The target was a cupin type-2 domain-containing protein from Bacillota.

Target sequence: METFQLADKMVFSDKSLTKKIIYSDNSILVFVLNFKPGQVLPPHTHPGMVTIVQILQGTAIFTVDGKDTQLTSGQGLICQEKEMLSLQNSGDEDLSLYVTLSPGPENKIFAEEI

Starting antibody Fv, with the heavy chain (HC) and light chain (LC) each numbered sequentially: VH: QVQLVQSGAEVKKPGASVKVSCKASGYNFTSSFIHWVRQAPGQGLEWIGKIDNKNDETHFNQKFEDRATLTVDRSTSTVYMELSSLRSEDTAVYYCAKVGLFGLAYWGQGTTVTVSS VL: DIQMTQSPSSLSASVGDRVTITCRTSGNIYISLAWYQQKPGKAPKLLIYNAAYLQDAVPSRFSGSGSGTDYTLTISSLQPEDFATYYCQHYLEYPFTFGGGTKVEIK

All structures and binding outcomes described here were predicted by computation, and none was measured.

## Round 1: HC L101F and LC Y49R/F96W

The combination of HC L101F with LC Y49R/F96W was predicted to destabilize the complex relative to the starting design, which served as the reference. The substitutions enlarged hydrophobic side chains in CDR-H3 and CDR-L3 and put a positive charge in place of a ring in the LC framework. Neither antibody could be placed reliably on the target, so there were no trustworthy contacts to compare. Because the substitutions came together, none could be singled out, and all were discarded.

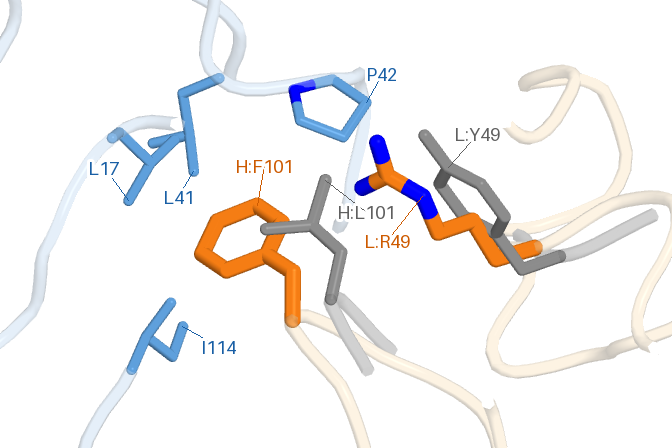
HC L101F and LC Y49R are shown near target Leu17, Leu41, Pro42 and Ile114, with old side chains in gray, new ones in orange and target residues in blue. Dashes in these pictures mark polar contacts in a single prediction; a bond that most other predictions lack is treated as absent in the text.

## Round 2: HC F102L

With HC F102L in CDR-H3, predicted binding was weaker than for the reference. Leucine kept the position hydrophobic but replaced a broad, flat ring with a smaller, branched side chain. The lost surface may have mattered, although the binding mode was too uncertain in both models to show this. Phenylalanine was retained.

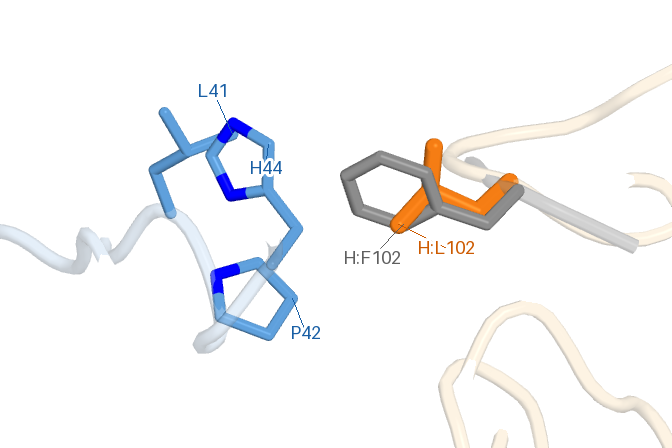
HC F102L is shown with target Leu41, Pro42 and His44.

## Round 3: LC E93N

Predicted affinity decreased when LC E93N was introduced into CDR-L3. The substitution shortened the side chain and exchanged a negative charge for a neutral amide. With the antibody's position unresolved before and after, no particular interaction could account for the decrease, and the glutamate stayed.

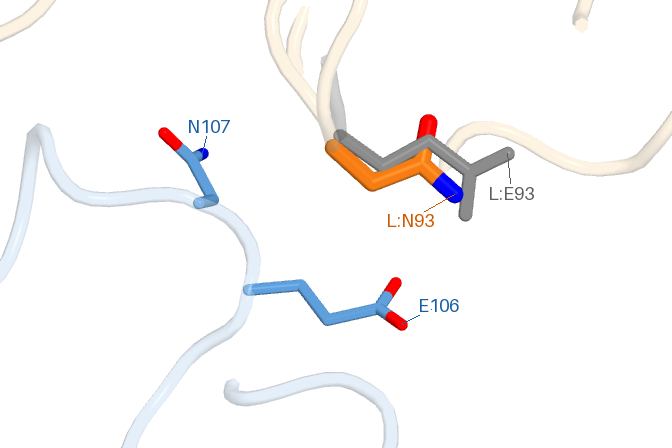
LC E93N appears alongside target Glu106 and Asn107.

## Round 4: HC E57D/L101P and LC Y94M

Together, HC E57D/L101P and LC Y94M gave weaker predicted binding. Aspartate shortened an acidic side chain in CDR-H2, proline restricted the CDR-H3 backbone and removed its amide hydrogen at that position, and methionine replaced an aromatic ring in CDR-L3 with a flexible chain. Any of these could have been costly, but the models offered no dependable interface on which to judge them. The set was dropped.

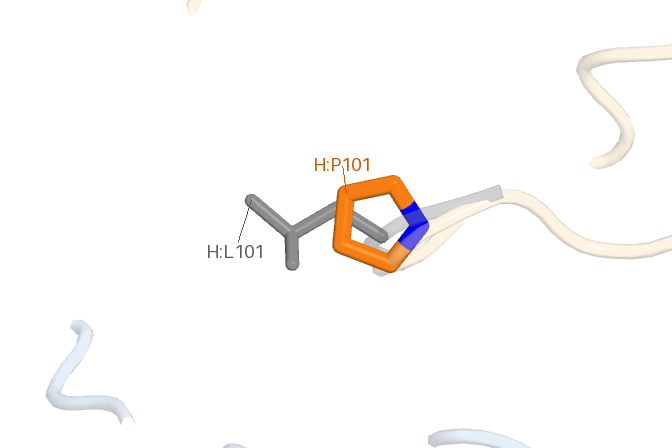
HC L101P is shown with the old binder laid onto the new pose and no target residue close enough to draw.

## Round 5: HC H35K

The CDR-H1 substitution HC H35K was predicted to destabilize the complex. Lysine is longer and more flexible than histidine and is almost always charged, which can be costly unless it finds water or an acidic partner. The docking remained too uncertain to test that explanation, and the reference was unchanged.

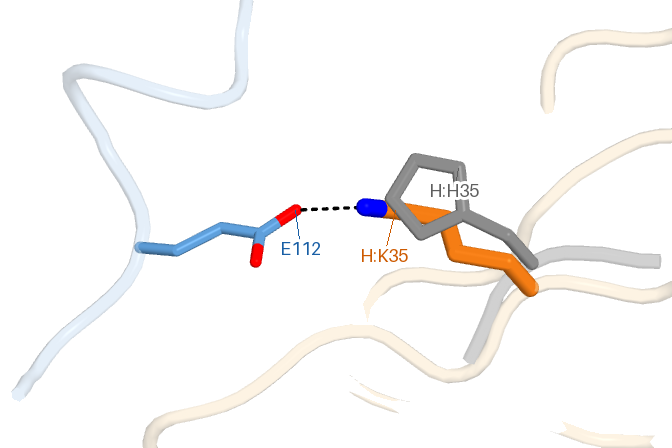
HC H35K is shown with target Glu112.

## Round 6: HC F102Y

HC F102Y lowered predicted affinity. Tyrosine preserved the CDR-H3 ring and added a hydroxyl at its tip, so aromatic character alone was evidently not enough to match phenylalanine. Taken with Round 2, the result suggested sensitivity to both shape and polarity, though no reliable contacts were available to support this. The substitution was set aside.

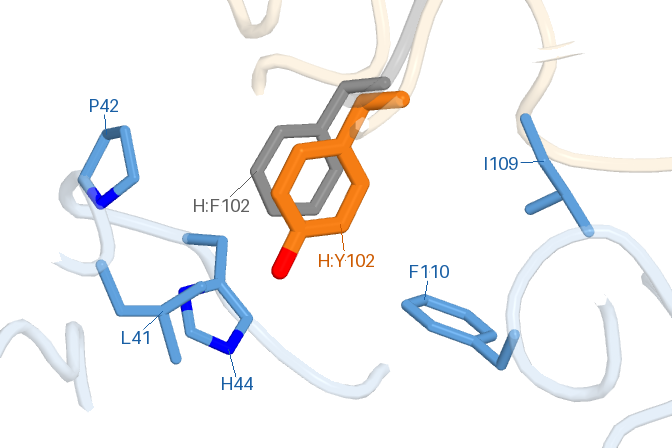
HC F102Y is drawn among target Leu41, Pro42, His44, Ile109 and Phe110.

## Round 7: LC F96Y

Predicted binding was weaker with LC F96Y. This position in CDR-L3 commonly lies near the junction of the two variable domains, where an added hydroxyl may lack a hydrogen-bonding partner. The models did not settle on a binding mode, which left the cause unknown. LC Phe96 was kept.

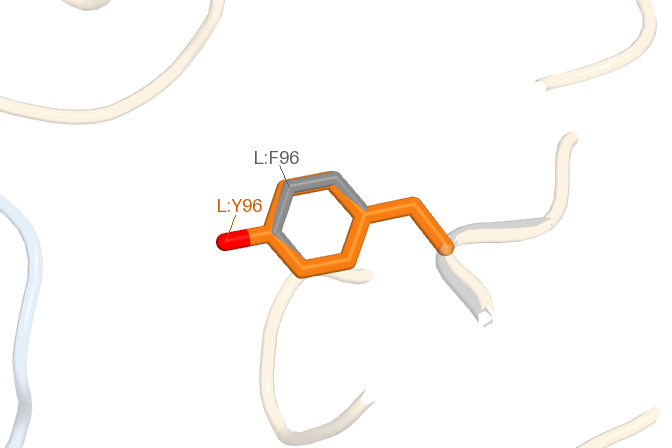
LC F96Y is shown with the old binder superimposed on the new pose, with no target residue near enough to include.

## Round 8: LC Y94I

On introducing LC Y94I, predicted affinity decreased. Like the methionine in Round 4, isoleucine lacked both the ring and the hydroxyl of this CDR-L3 tyrosine. Here the substitution was tested alone, so the loss could be assigned to the position, although the uncertain placement of the antibody concealed which feature mattered. The starting design remained the reference.

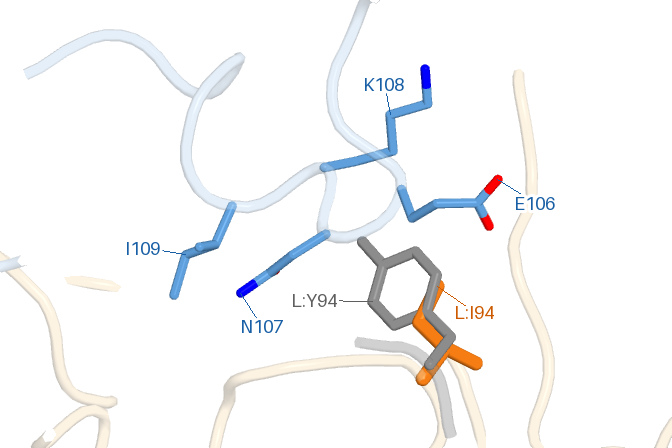
LC Y94I is shown beside target Glu106, Asn107, Lys108 and Ile109.

## Round 9: HC S31Y

HC S31Y, in CDR-H1, was predicted to stabilize the complex. The serine-containing antibody had no dependable placement, whereas the variant adopted a defined one. HC Tyr31 lay against target Ile21, in a strand, and target Glu113, in the C-terminal loop. Its backbone also formed a hydrogen bond with the backbone of target Glu113.

A tyrosine ring can cover both a branched hydrophobic residue and the aliphatic part of a glutamate, which serine is too small to do. Serine has the same backbone groups, however, so the ring probably supported the hydrogen bond indirectly, by helping to seat the loop. This variant became the reference.

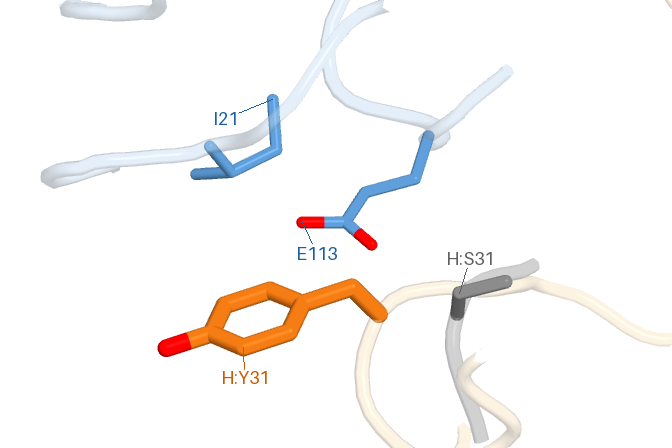
HC S31Y is shown with target Ile21 and Glu113.

## Round 10: HC F33N/F102W and LC Y49F

With HC F33N/F102W and LC Y49F added together, predicted affinity increased greatly. In CDR-H1, HC Phe33 had rested against target Lys108 and Glu112. HC Asn33 instead hydrogen-bonded to target Glu112 through both its backbone and its side chain, offering polar partners to a charged residue.

In CDR-H3, HC Trp102 kept the contacts that phenylalanine had made with target Leu41, Pro42 and His44, and also reached target Ile109 in a short helix. The larger indole thus bridged two parts of the surface, a plausible advantage over the smaller side chains tried there. In the framework, LC Phe49 lay against target Pro42 just as tyrosine had, so that contact did not require the hydroxyl.

Elsewhere, HC Lys98 gained a salt bridge with target Glu112, and LC Tyr94 gained a hydrogen bond to the backbone of target Lys108, while HC Leu101 lost contact with target Leu17. No variant isolated any of the three substitutions, so the improvement belonged to the set, which was carried forward in the new reference.

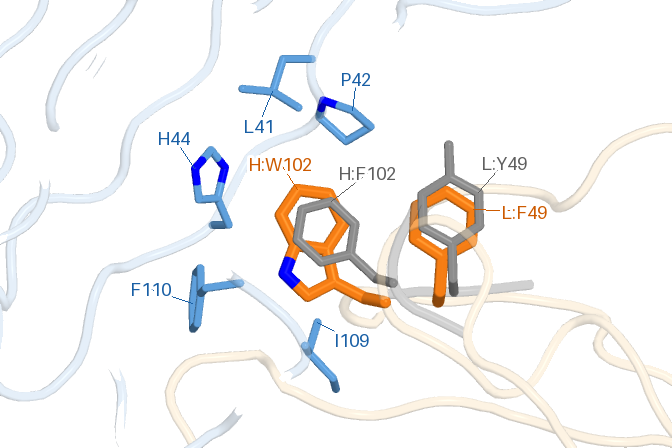
HC F102W and LC Y49F are shown with target Leu41, Pro42, His44, Ile109 and Phe110.

## Round 11: HC I34M

Predicted binding was stronger with HC I34M. Neither isoleucine nor methionine at this CDR-H1 position made a persistent contact with the target. Instead, the neighboring residues changed roles: HC Ser32 gained a hydrogen bond to target Glu112, and HC Asn33 lost its side-chain bond to the same residue.

Position 34 usually points into the antibody core, so the more flexible methionine may have adjusted the loop from beneath. The exchange of hydrogen bonds did not by itself explain the gain. The variant was adopted as the reference.

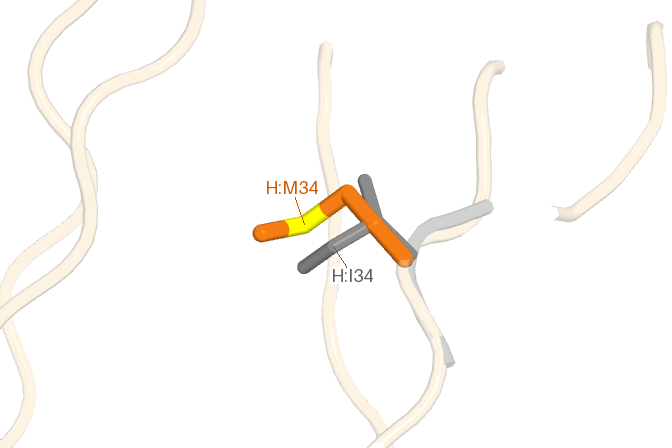
HC I34M is shown with no target residue close enough to draw.

## Round 12: HC N53H

HC N53H left predicted affinity essentially unchanged. Neither side chain at this CDR-H2 position engaged the target consistently. HC Asn33 came into contact with target Lys108, and HC Lys54 formed a hydrogen bond to the backbone of target Ser24, but these additions brought no clear benefit. A more extensive set of modelled contacts need not mean a better design, and the substitution was not carried forward.

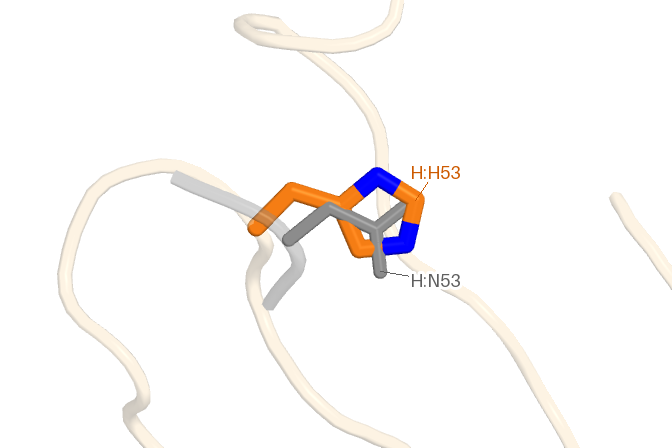
HC N53H is shown without target residues, none being within drawing range.

## Round 13: HC D52N

The CDR-H2 substitution HC D52N was predicted to destabilize the complex severely. HC Asp52 had only grazed target Lys108, and asparagine made no lasting contact. HC Tyr31 also lost its contact with target Ile21, while HC Asn33 settled against target Glu112 and regained its side-chain hydrogen bond.

Aspartate and asparagine are nearly the same size, which pointed to charge or hydrogen bonding as the cause. The carboxylate may have attracted the target lysine without forming a steady salt bridge, or it may have helped organize the HC loops. The slight direct contact was a poor guide to this residue's importance, and aspartate was retained.

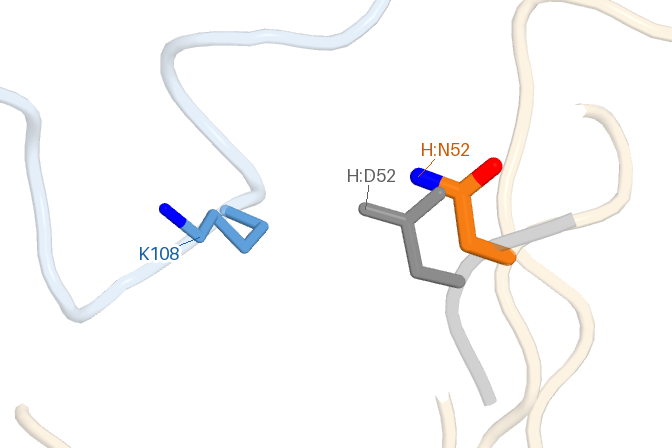
HC D52N is shown with target Lys108.

## Round 14: HC L101F

Tested alone, HC L101F made predicted binding much weaker. In the reference, HC Leu101 of CDR-H3 lay against target Pro42 and Ile114. With phenylalanine, the antibody could no longer be positioned with confidence. The site probably suited the size and branching of leucine better than a rigid ring. This agreed with Rounds 1 and 4, although other substitutions had accompanied the replacement of leucine there. The reference was kept.

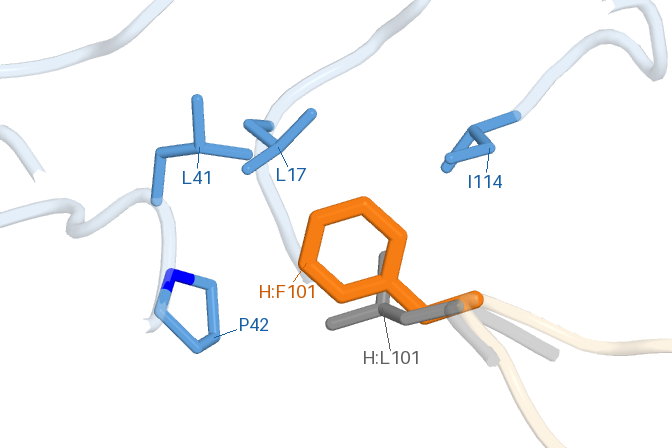
HC L101F appears with target Leu17, Leu41, Pro42 and Ile114.

## Round 15: HC V99I

Predicted affinity fell sharply with HC V99I. HC Val99, in CDR-H3, had nestled against target Ile109 and Glu112, whereas the isoleucine variant had no reliable binding mode. The two side chains differ by only a methylene group, which suggested that there was little spare room beside these target residues. Crowding was an inference, since the new contacts could not be established. Valine stayed.

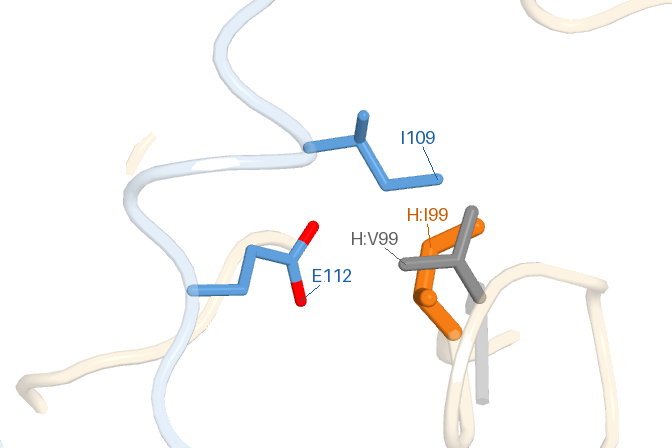
HC V99I is shown next to target Ile109 and Glu112.

## Round 16: LC F96N

LC F96N was predicted to destabilize the complex substantially. The ring of LC Phe96 had contacted target Ile109, but the smaller, polar asparagine held no steady contact with the target. Nearby in CDR-L3, the backbone of LC Leu92 lost its hydrogen bond to target Asn107. HC Asn33 again gained contact and a side-chain hydrogen bond with target Glu112, which did not compensate.

Removing hydrophobic cover from the target isoleucine was a likely cause. Tyrosine had also fared worse here in an earlier background, as had tryptophan within a combination, consistent with a preference for a nonpolar ring of moderate size. The substitution was rejected.

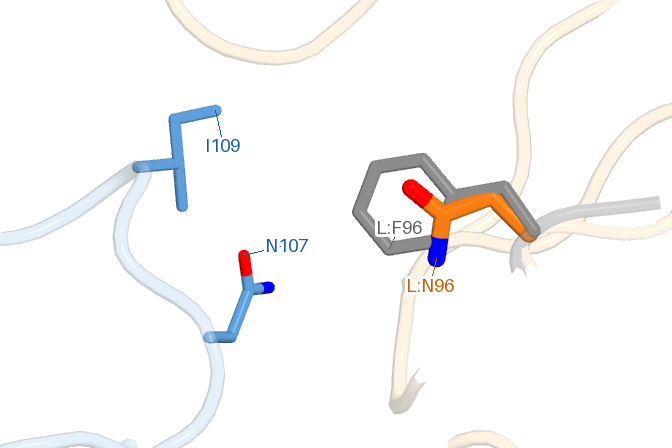
LC F96N is shown with target Asn107 and Ile109.

## Round 17: LC I31T

With LC I31T in CDR-L1, predicted binding was far weaker. LC Ile31 had rested on Met84 in a target loop, and the threonine variant could not be docked reliably. Threonine preserves the branching of isoleucine but is shorter and carries a hydroxyl, probably making it a poorer partner for the nonpolar methionine. The reference did not change.

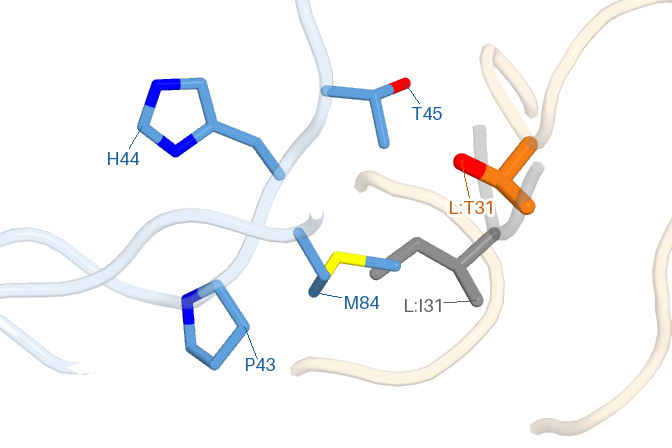
LC I31T is drawn near target Pro43, His44, Thr45 and Met84.

## Round 18: LC I31S

LC I31S produced a large decrease in predicted affinity. Serine did not maintain the contact that isoleucine had made with target Met84, and it found no other steady partner on the target. Both small hydroxyl-bearing replacements had therefore fared poorly, supporting the inference that this position needed hydrophobic bulk, although the effects of size and polarity could not be separated. Isoleucine was retained.

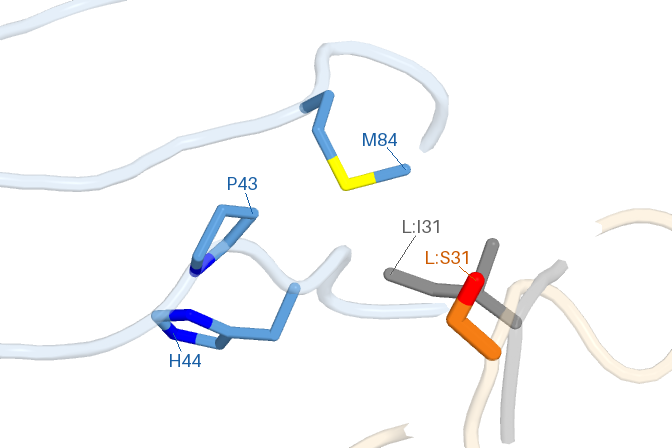
LC I31S is shown with target Pro43, His44 and Met84.

## The final design

The best design was the reference established in Round 11, which carried HC S31Y/F33N/I34M/F102W and LC Y49F. Its predicted binding was much stronger than that of the starting antibody, and its interface was modelled with confidence.

Final sequence: VH: QVQLVQSGAEVKKPGASVKVSCKASGYNFTYSNMHWVRQAPGQGLEWIGKIDNKNDETHFNQKFEDRATLTVDRSTSTVYMELSSLRSEDTAVYYCAKVGLWGLAYWGQGTTVTVSS VL: DIQMTQSPSSLSASVGDRVTITCRTSGNIYISLAWYQQKPGKAPKLLIFNAAYLQDAVPSRFSGSGSGTDYTLTISSLQPEDFATYYCQHYLEYPFTFGGGTKVEIK

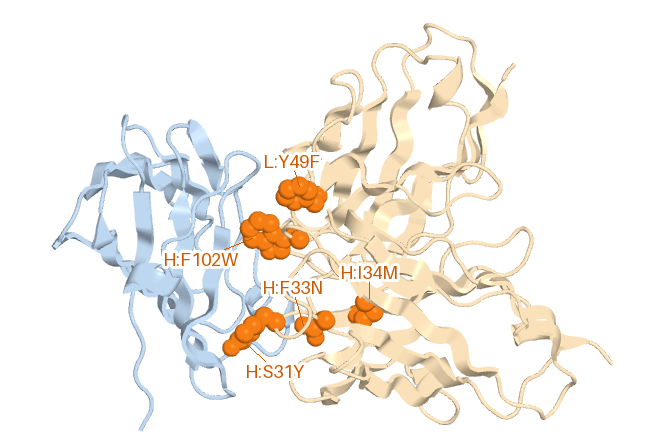
The whole final complex is shown with the target in pale blue, the binder in pale orange and the side chains that differ from the start as orange spheres.

## What the predictions favored

The predictions favored a closely fitted hydrophobic center around target Pro42 and Ile109. HC Trp102 spanned both, supported by HC Val99, LC Tyr91 and LC Phe96 at the isoleucine and by HC Leu101, LC Phe49 and LC Tyr53 at the proline. Flanking contacts came from an aromatic side chain at HC 31, against target Ile21, and a bulky aliphatic one at LC 31, against target Met84.

The polar parts of the site were met by hydrogen bonds and complementary charge. Target Glu112 engaged HC Ser32, the backbone of HC Asn33 and the positive charge of HC Lys98, while target Glu113 bonded to HC Asn28 and the backbone of HC Tyr31. The backbones of LC Tyr91 and Leu92 held target Asn107, and LC Tyr94 and Asn50 reached the target backbone at Lys108 and Pro43, respectively. Away from these close contacts, the models preferred methionine at HC 34 and aspartate at HC 52, near target Lys108.

The predictions argued most strongly against enlarging HC Val99 or Leu101, neutralizing HC Asp52, and placing small polar side chains at LC 31 or LC 96. Against this target they favored nonpolar side chains sized to each position, and even a single added methylene could be too much.